A nanobody against a bacterial chagasin-domain protein

The surface covered by this nanobody was a patch of loop and strand where valines, an alanine and a proline lay beside a lysine, an arginine and a glutamate. It belonged to a bacterial protein carrying a proteinase inhibitor I42 (chagasin) domain. All structures and outcomes here were computed by prediction, not measured, and real binding may differ.

Target sequence: MAEINPIVVMGVAGKVVDLPVAQGPATGYSWVLDLPPGVVRVEDAPAKQSDSEKLLGASASGAMRVVAPKGNYRLTARLVRPWEPDNPATTMLIDLVIG

Starting nanobody: QVQLVESGGGLVQAGGSLRLSCAASGRTSSIKTVGWFRQAPGKEREIVGAINLRSGTTYYADSVRGRVTISRDYAQNTVYLQMNSLKPEDTAVYYCAAAEYYLRTLPSNPDLWAYWGQGTQVTVSS

The predicted pose of the binder on its target:
């Protein structure tokens, strides 16, 4: 079983684009982005820390962010254990459309 | 609007040093990263290095690693490029550029940078 429907993300050339990928609480897994030529990862969004929400001793980073020139790109995000980077628990495909 | 102005360029002998300045004015609160590019005659504009203005982390292209240092003066909204051990191949127009994002890696594509200065000539003789 292998077909993964990509998530489409829209953006503007040279402007920050938030991806639907953020590191979760410490679980032993981390998201890794595989970026095609031209797409550059920048610092993540500030974490959305919410005391009113149910903070239970865990924290997460904000969304991963990229910038890219005008174009269409396919990004791959893989949820991996750092010591087994070639064995992802989950793979997400992202179609990044930059106008 | 953001305006960037470079200064400090000039003629220097090989082995010498120069310090370039990039002064920012206007809506400078939107500037999160400053970078330096250079363009030699007949070549494409290439990145030299950059600084993340929140963390102070600096990044350098391999071609200049060990010979340049980027620093900043918060009070003056100024970023510096100190160049040492200059070689004739460092002869170029040097540009500062700014981005509205904090970098994690060195973004070499000029199209990823929102603001540009006019450039300052550096000429390294013999």

Numbering runs sequentially along each chain and follows no antibody convention. At the start, the binder's CDR3 loop made most of the contacts, reaching the target's Lys15, Val16, Val40 to Glu43, and Val67 to Pro69. From CDR2, Asn52 and Arg54 met the target's Glu43. Every mutation was made in the binder, on the running best, which was initially this design.

Candidate 1. Binding to the target, given asparagine in place of Tyr101, phenylalanine in place of Tyr102 and valine in place of Leu103, was predicted to drop sharply. Tyr101 had rested on the target's Val16, Val42 and Val67, Tyr102 had made a backbone hydrogen bond with its Glu43, and Leu103 had grazed that glutamate. No reliable pose emerged. Small, polar asparagine was plausibly a poor partner for three valines, but the mutations were not separated.

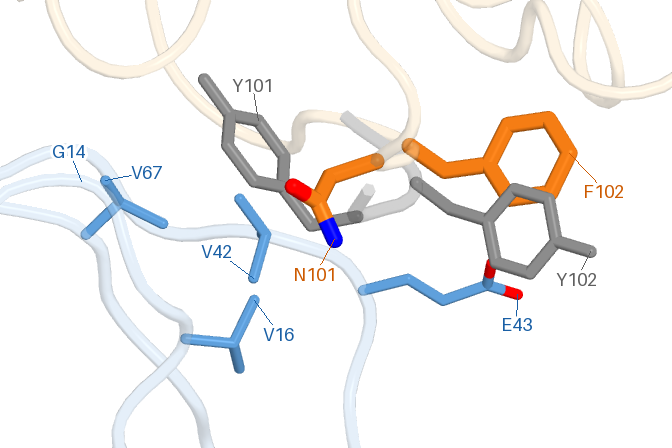
Asparagine in place of Tyr101 and phenylalanine in place of Tyr102, with the target's Val16, Val42, Glu43 and Val67; old side chains are gray, new ones orange and target residues blue. In every panel, a dashed line is a polar contact in that particular model; the text goes by what most predictions agree on, which may be fewer bonds.

Candidate 2. With glutamate in place of Tyr101, phenylalanine in place of Tyr102 and tyrosine in place of Leu112, predicted affinity was far down. Leu112 had lain against the target's Val40, Val67, Ala68 and Pro69. The complex could not be modelled with confidence. A charge among the valines or a bulky ring in leucine's place could each have been responsible.

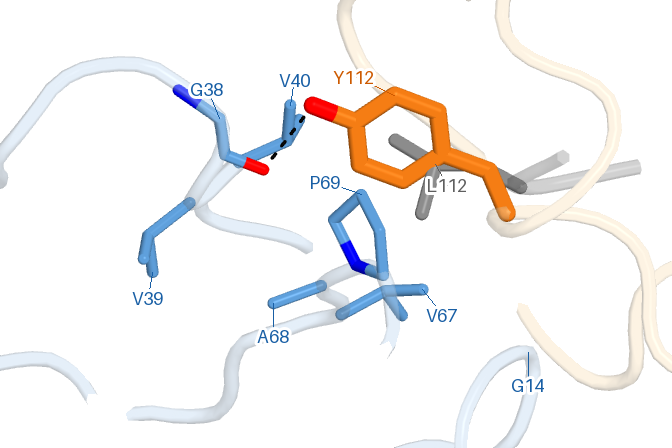
Tyrosine in place of Leu112, with the target's Val40, Val67, Ala68 and Pro69.

Candidate 3. Benchmarked against the running best, the variant with lysine in place of Asn52, tyrosine in place of Thr105 and asparagine in place of Asp111 ranked far lower for predicted binding. Asn52 had hydrogen-bonded to the target's Glu43, while Thr105 had only brushed its Val40 and Arg41, and Asp111 its Gly14. Lysine might seem a natural partner for glutamate, but there was no dependable pose in which to check that.

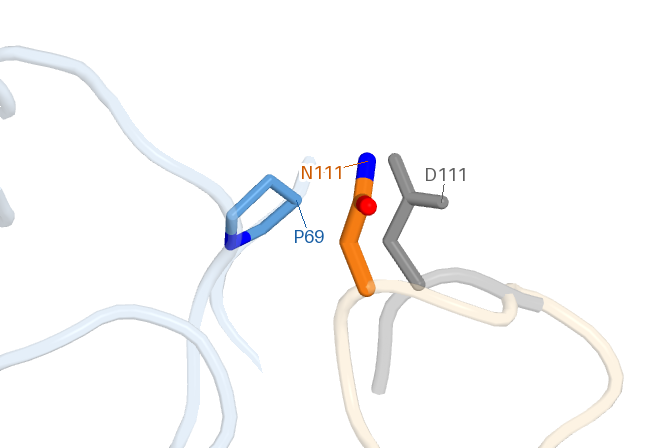
Asparagine in place of Asp111, with the target's Pro69.

Candidate 4. Phenylalanine in place of Tyr101, valine in place of Leu103 and alanine in place of Arg104, applied together, yielded a much looser predicted binder. Arg104 had stretched along the target's Arg41, Val42 and Glu43. Alanine removed a positive charge close to Arg41, but also most of the side chain available for packing. The binder's placement became uncertain, and no single mutation could be blamed.

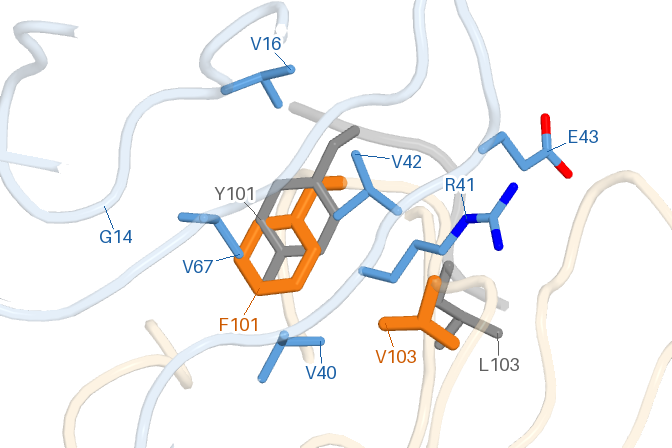
Phenylalanine in place of Tyr101 and valine in place of Leu103, with the target's Val16, Val42, Glu43 and Val67.

Candidate 5. Given valine in place of Leu112, predicted binding fell steeply. This mutation alone left the model without a trustworthy pose. Valine is hydrophobic too, but it is shorter and branches nearer the backbone, so it probably could not reproduce leucine's fit against the target's Val40, Val67, Ala68 and Pro69.

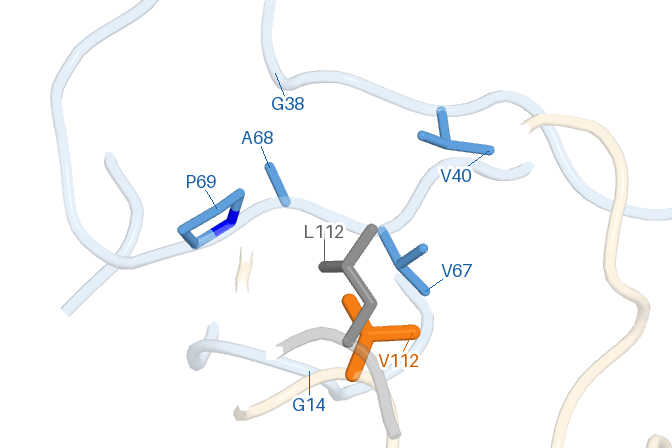
Valine in place of Leu112, laid onto the earlier design's pose, with the target's Val40, Val67, Ala68 and Pro69.

Candidate 6. For glutamine in place of Asn52, the affinity prediction was about flat. The longer amide gave up the hydrogen bond to the target's Glu43 and only skimmed that residue. The bond therefore seemed to contribute little, and the running best was retained.

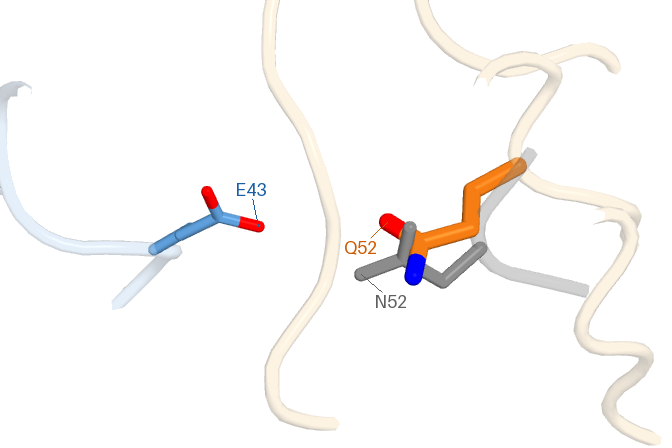
Glutamine in place of Asn52, with the target's Glu43.

Candidate 7. Set against the running best, the variant with tyrosine in place of Arg104 ranked far lower for predicted binding. No credible pose remained, although the like-charge pairing with the target's Arg41 had been removed. A long, flexible, positive side chain may have suited this stretch, which also held the negative Glu43, better than a rigid ring did.

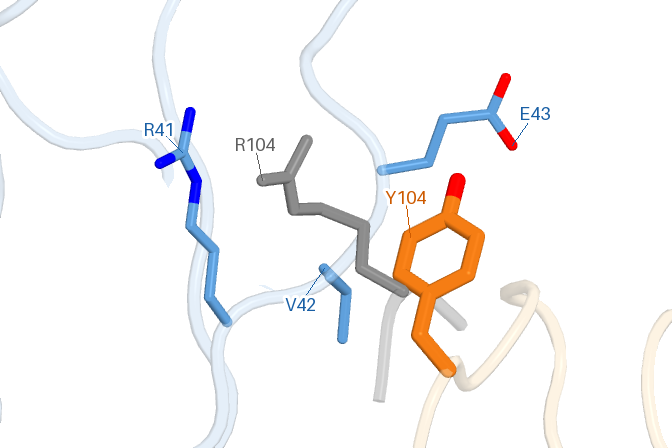
Tyrosine in place of Arg104, with the target's Arg41, Val42 and Glu43.

Candidate 8. Phenylalanine in place of Tyr102 yielded a binder predicted to be roughly equivalent to the running best, and was not carried forward. The ring still lay against the target's Glu43, and the hydrogen bond between their backbones survived, as it needed no hydroxyl. This mutation was thus unlikely to explain candidates 1 and 2 by itself.

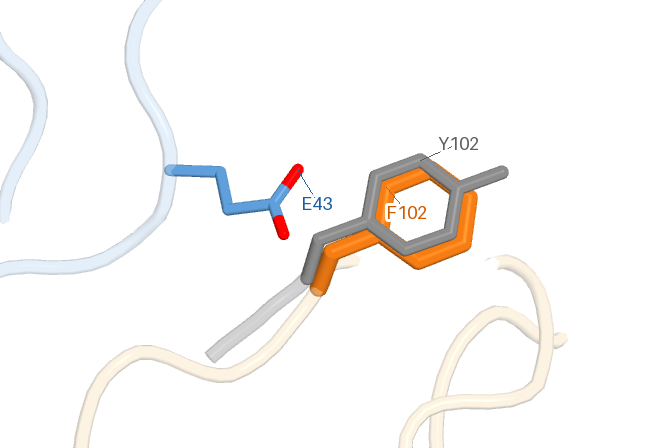
Phenylalanine in place of Tyr102, with the target's Glu43.

Candidate 9. Binding, given glutamate in place of Leu112, was expected to weaken greatly. The model found no convincing arrangement of the two proteins. The target's Val40, Val67, Ala68 and Pro69 offered no side chain to compensate a charge, so burying a carboxylate there would presumably have been costly.

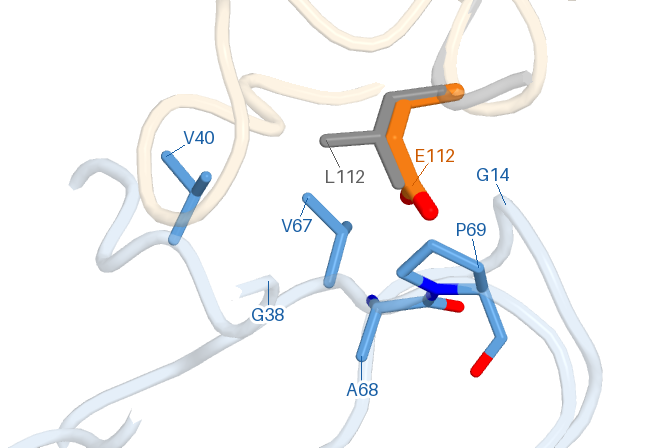
Glutamate in place of Leu112, laid onto the earlier design's pose, with the target's Val40, Val67, Ala68 and Pro69.

Candidate 10. With histidine in place of Arg54, aspartate in place of Arg104 and valine in place of Asn109, computed affinity went sharply down. Arg54 had formed a salt bridge with the target's Glu43, and Asn109 had just reached its Pro69. The pose was unresolved. Aspartate might have attracted the target's Arg41, but removing two arginines near Glu43 may have cost more.

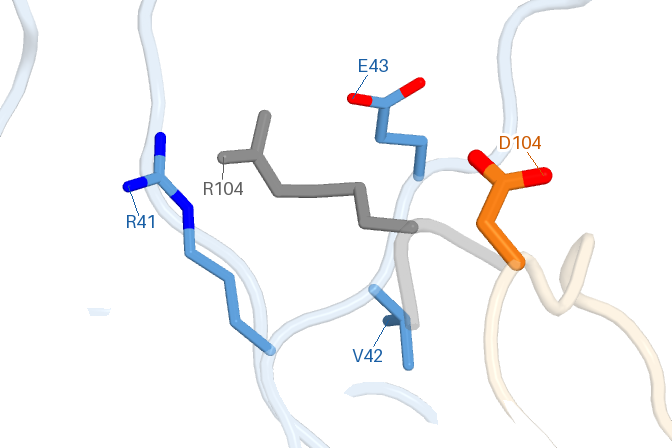
Aspartate in place of Arg104, with the target's Arg41, Val42 and Glu43.

Candidate 11. Compared with the running best, the variant with isoleucine in place of Leu112 ranked far lower for predicted binding. Even this isomer of leucine gave no reliable pose. Together with the valine and glutamate results, that suggested the patch around the target's Ala68 and Pro69 required a particular shape as well as hydrophobicity.

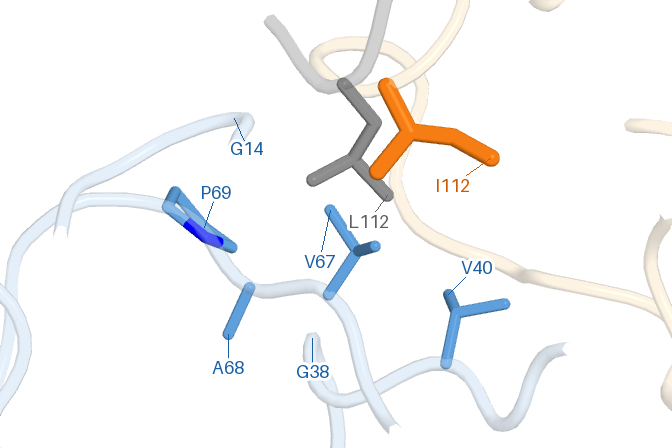
Isoleucine in place of Leu112, with the target's Val40, Val67, Ala68 and Pro69.

Candidate 12. Aspartate in place of Glu100 yielded a tighter predicted binder, which became the running best. Glu100 had formed a salt bridge with the target's Lys15. The shorter aspartate instead nestled against Lys15 and Val16 and hydrogen-bonded to the backbone of Val16. The binder's Ala114 also came to rest on Lys15, while its Asn52 lost the bond to Glu43. A closer fit appeared to outweigh the lost salt bridge.

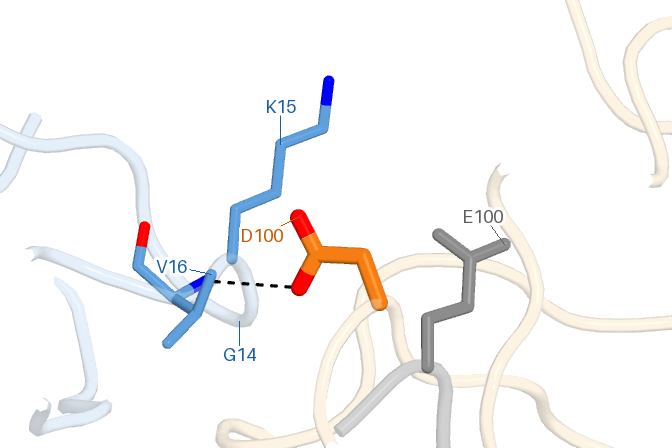
Aspartate in place of Glu100, with the target's Gly14, Lys15 and Val16.

Candidate 13. Given phenylalanine in place of Tyr101, lysine in place of Arg104 and alanine in place of Asn109, predicted binding dropped a long way. The first two mutations preserved a ring for the target's valines and a positive charge near its Glu43, and the third trimmed a marginal contact with its Pro69. Yet the binder could not be placed confidently, and the earlier contacts did not explain why.

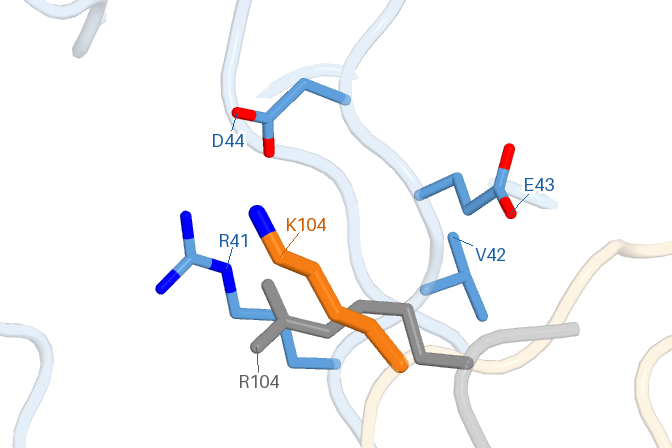
Lysine in place of Arg104, with the target's Arg41, Val42, Glu43 and Asp44.

Candidate 14. For phenylalanine in place of Tyr101 alone, the affinity prediction was far down. The ring still sat on the target's Val16, Val42 and Val67. Next door, however, the binder's Asp100 lost its packing on Lys15 and Val16 and its bond to the Val16 backbone, forming a salt bridge with Lys15 instead. That rearrangement may have contributed, though it hardly accounted for so large a fall.

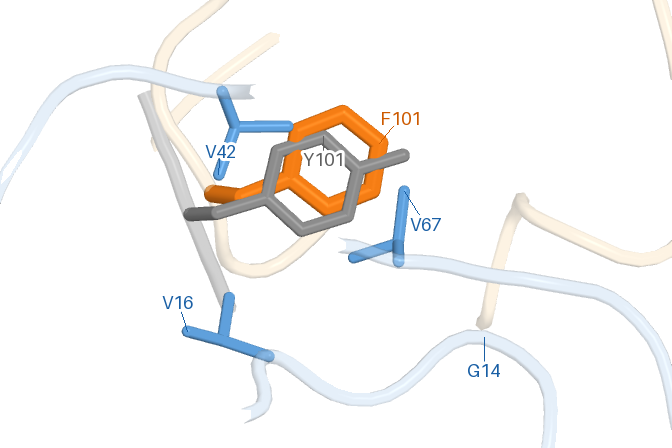
Phenylalanine in place of Tyr101, with the target's Val16, Val42 and Val67.

Candidate 15. Benchmarked against the running best, the variant with phenylalanine in place of Tyr101, isoleucine in place of Leu103 and lysine in place of Arg104 ranked far higher for predicted binding, and all three mutations were carried forward. Phe101 kept the three valines, while Ile103 lightly touched the target's Val40 to Val42 rather than Glu43. Lys104 retained arginine's packing and added a backbone-to-backbone hydrogen bond with the target's Arg41, despite their like charges. The binder's Thr105 gained two hydrogen bonds to the Arg41 backbone, and Asn52 regained Glu43, although Asp100 again lost its close contacts with Lys15 and Val16. Better backbone pairing was a plausible cause. Since Phe101 had fared badly both alone and with Lys104 and Ala109, the gain seemed to depend on the combination.

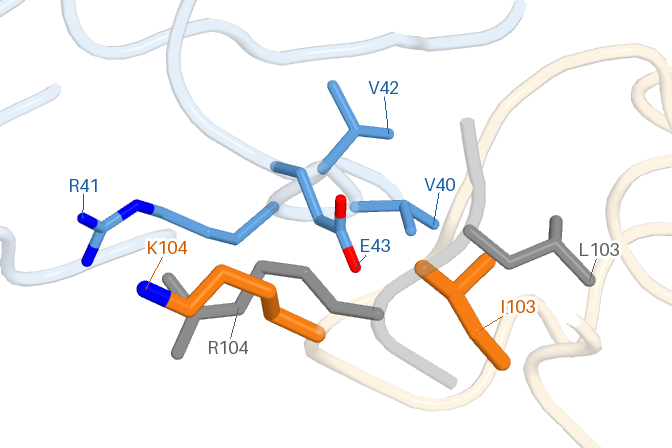
Lysine in place of Arg104 and isoleucine in place of Leu103, with the target's Val40, Arg41, Val42 and Glu43.

Candidate 16. Aspartate in place of Thr105 yielded a looser predicted binder. Both hydrogen bonds to the backbone of the target's Arg41 disappeared, leaving only glancing contact with Val40 and Arg41. Unlike threonine's hydroxyl, a carboxylate cannot donate a hydrogen bond, which may have unsettled the pairing. A salt bridge from the binder's Asp100 to Lys15 and packing of its Leu112 on Val67 did not make up the difference.

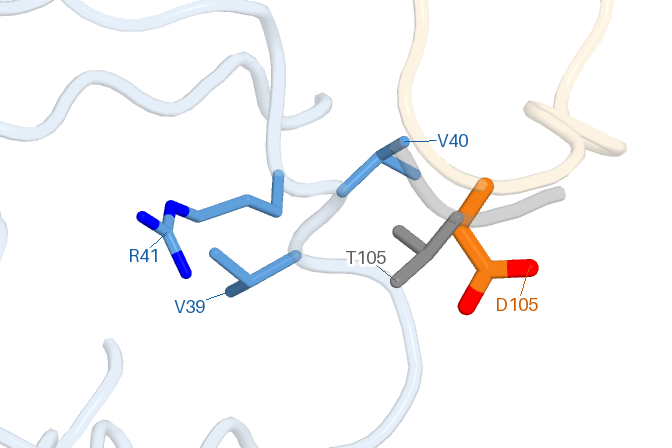
Aspartate in place of Thr105, with the target's Val39, Val40 and Arg41.

Candidate 17. Binding, given glycine in place of Arg54, asparagine in place of Thr105 and aspartate in place of Asn109, was predicted to drop. Gly54 made no lasting contact, so the salt bridge to the target's Glu43 was gone. Asn105 hydrogen-bonded to the backbone of the target's Val39 and Arg41 and, along with Ile103, leaned on Val40, but it lacked threonine's backbone-to-backbone bond. Asp109 lay on Pro69 as asparagine had. Either lost interaction could have mattered.

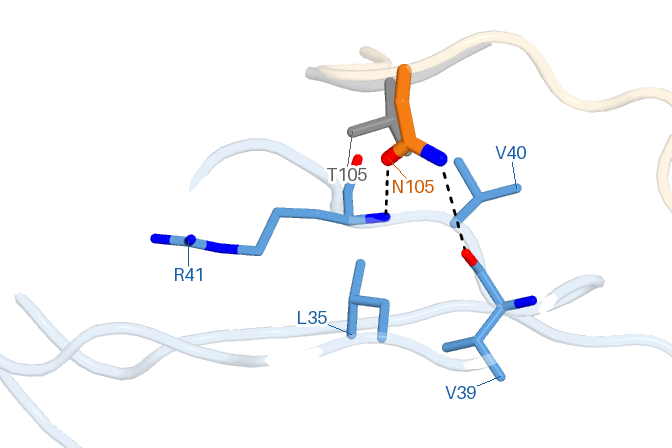
Asparagine in place of Thr105, with the target's Val39, Val40 and Arg41.

Candidate 18. With tyrosine in place of Phe101, glycine in place of Tyr102 and tryptophan in place of Leu112, predicted affinity was steeply down. No dependable pose was obtained. Glycine removed the ring that had lain against the target's Glu43, and tryptophan may have been too large where leucine had met its Ala68 and Pro69, but the three effects could not be told apart.

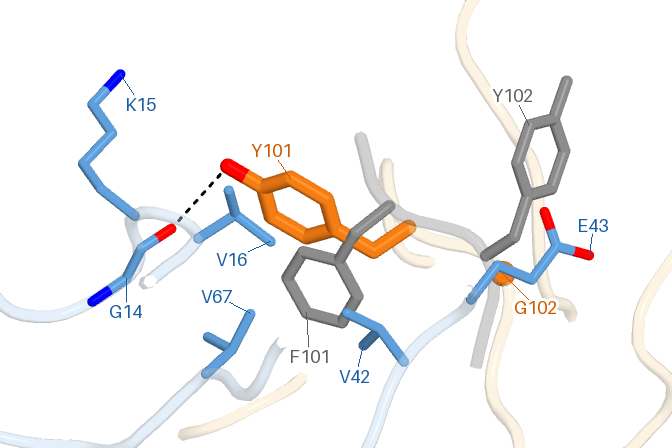
Tyrosine in place of Phe101 and glycine in place of Tyr102, with the target's Val16, Val42, Glu43 and Val67.

The best design overall was candidate 15, which carried Asp100, Phe101, Ile103 and Lys104. It ranked far above the starting nanobody for predicted binding, with moderate confidence in its modelled interface.

Final nanobody: QVQLVESGGGLVQAGGSLRLSCAASGRTSSIKTVGWFRQAPGKEREIVGAINLRSGTTYYADSVRGRVTISRDYAQNTVYLQMNSLKPEDTAVYYCAAADFYIKTLPSNPDLWAYWGQGTQVTVSS

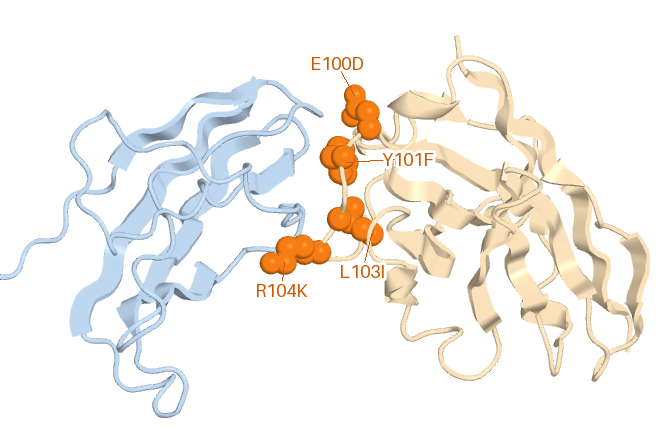
The whole final complex, with the target in pale blue, the binder in pale orange and side chains that differ from the start as orange spheres.

The predictions favored a CDR3 that paired its backbone with the target's Arg41 and Glu43 and covered the hydrophobic residues nearby. That pairing involved an aromatic residue at binder position 102, either tyrosine or phenylalanine, a long positive side chain at 104, and threonine at 105. An aromatic ring at 101 covered the target's Val16, Val42 and Val67, with phenylalanine favored only in the company of Ile103 and Lys104. Leucine at 112 suited the target's Ala68 and Pro69, flanked by the binder's Pro107 on Val40 and Asn109 on Pro69. Arg54 supplied a salt bridge to the target's Glu43, while Asn52's bond seemed dispensable. Aspartate was preferred to glutamate at 100, although its close contacts did not persist in the final design.

The predictions argued against replacing Leu112, even with a near relative, and against tyrosine at 104 or aspartate at 105. Small or charged residues at 101 and the loss of Arg54 also looked unfavorable, though these were only tried alongside other mutations. Removing the positive charge near the target's Arg41 never improved predicted binding.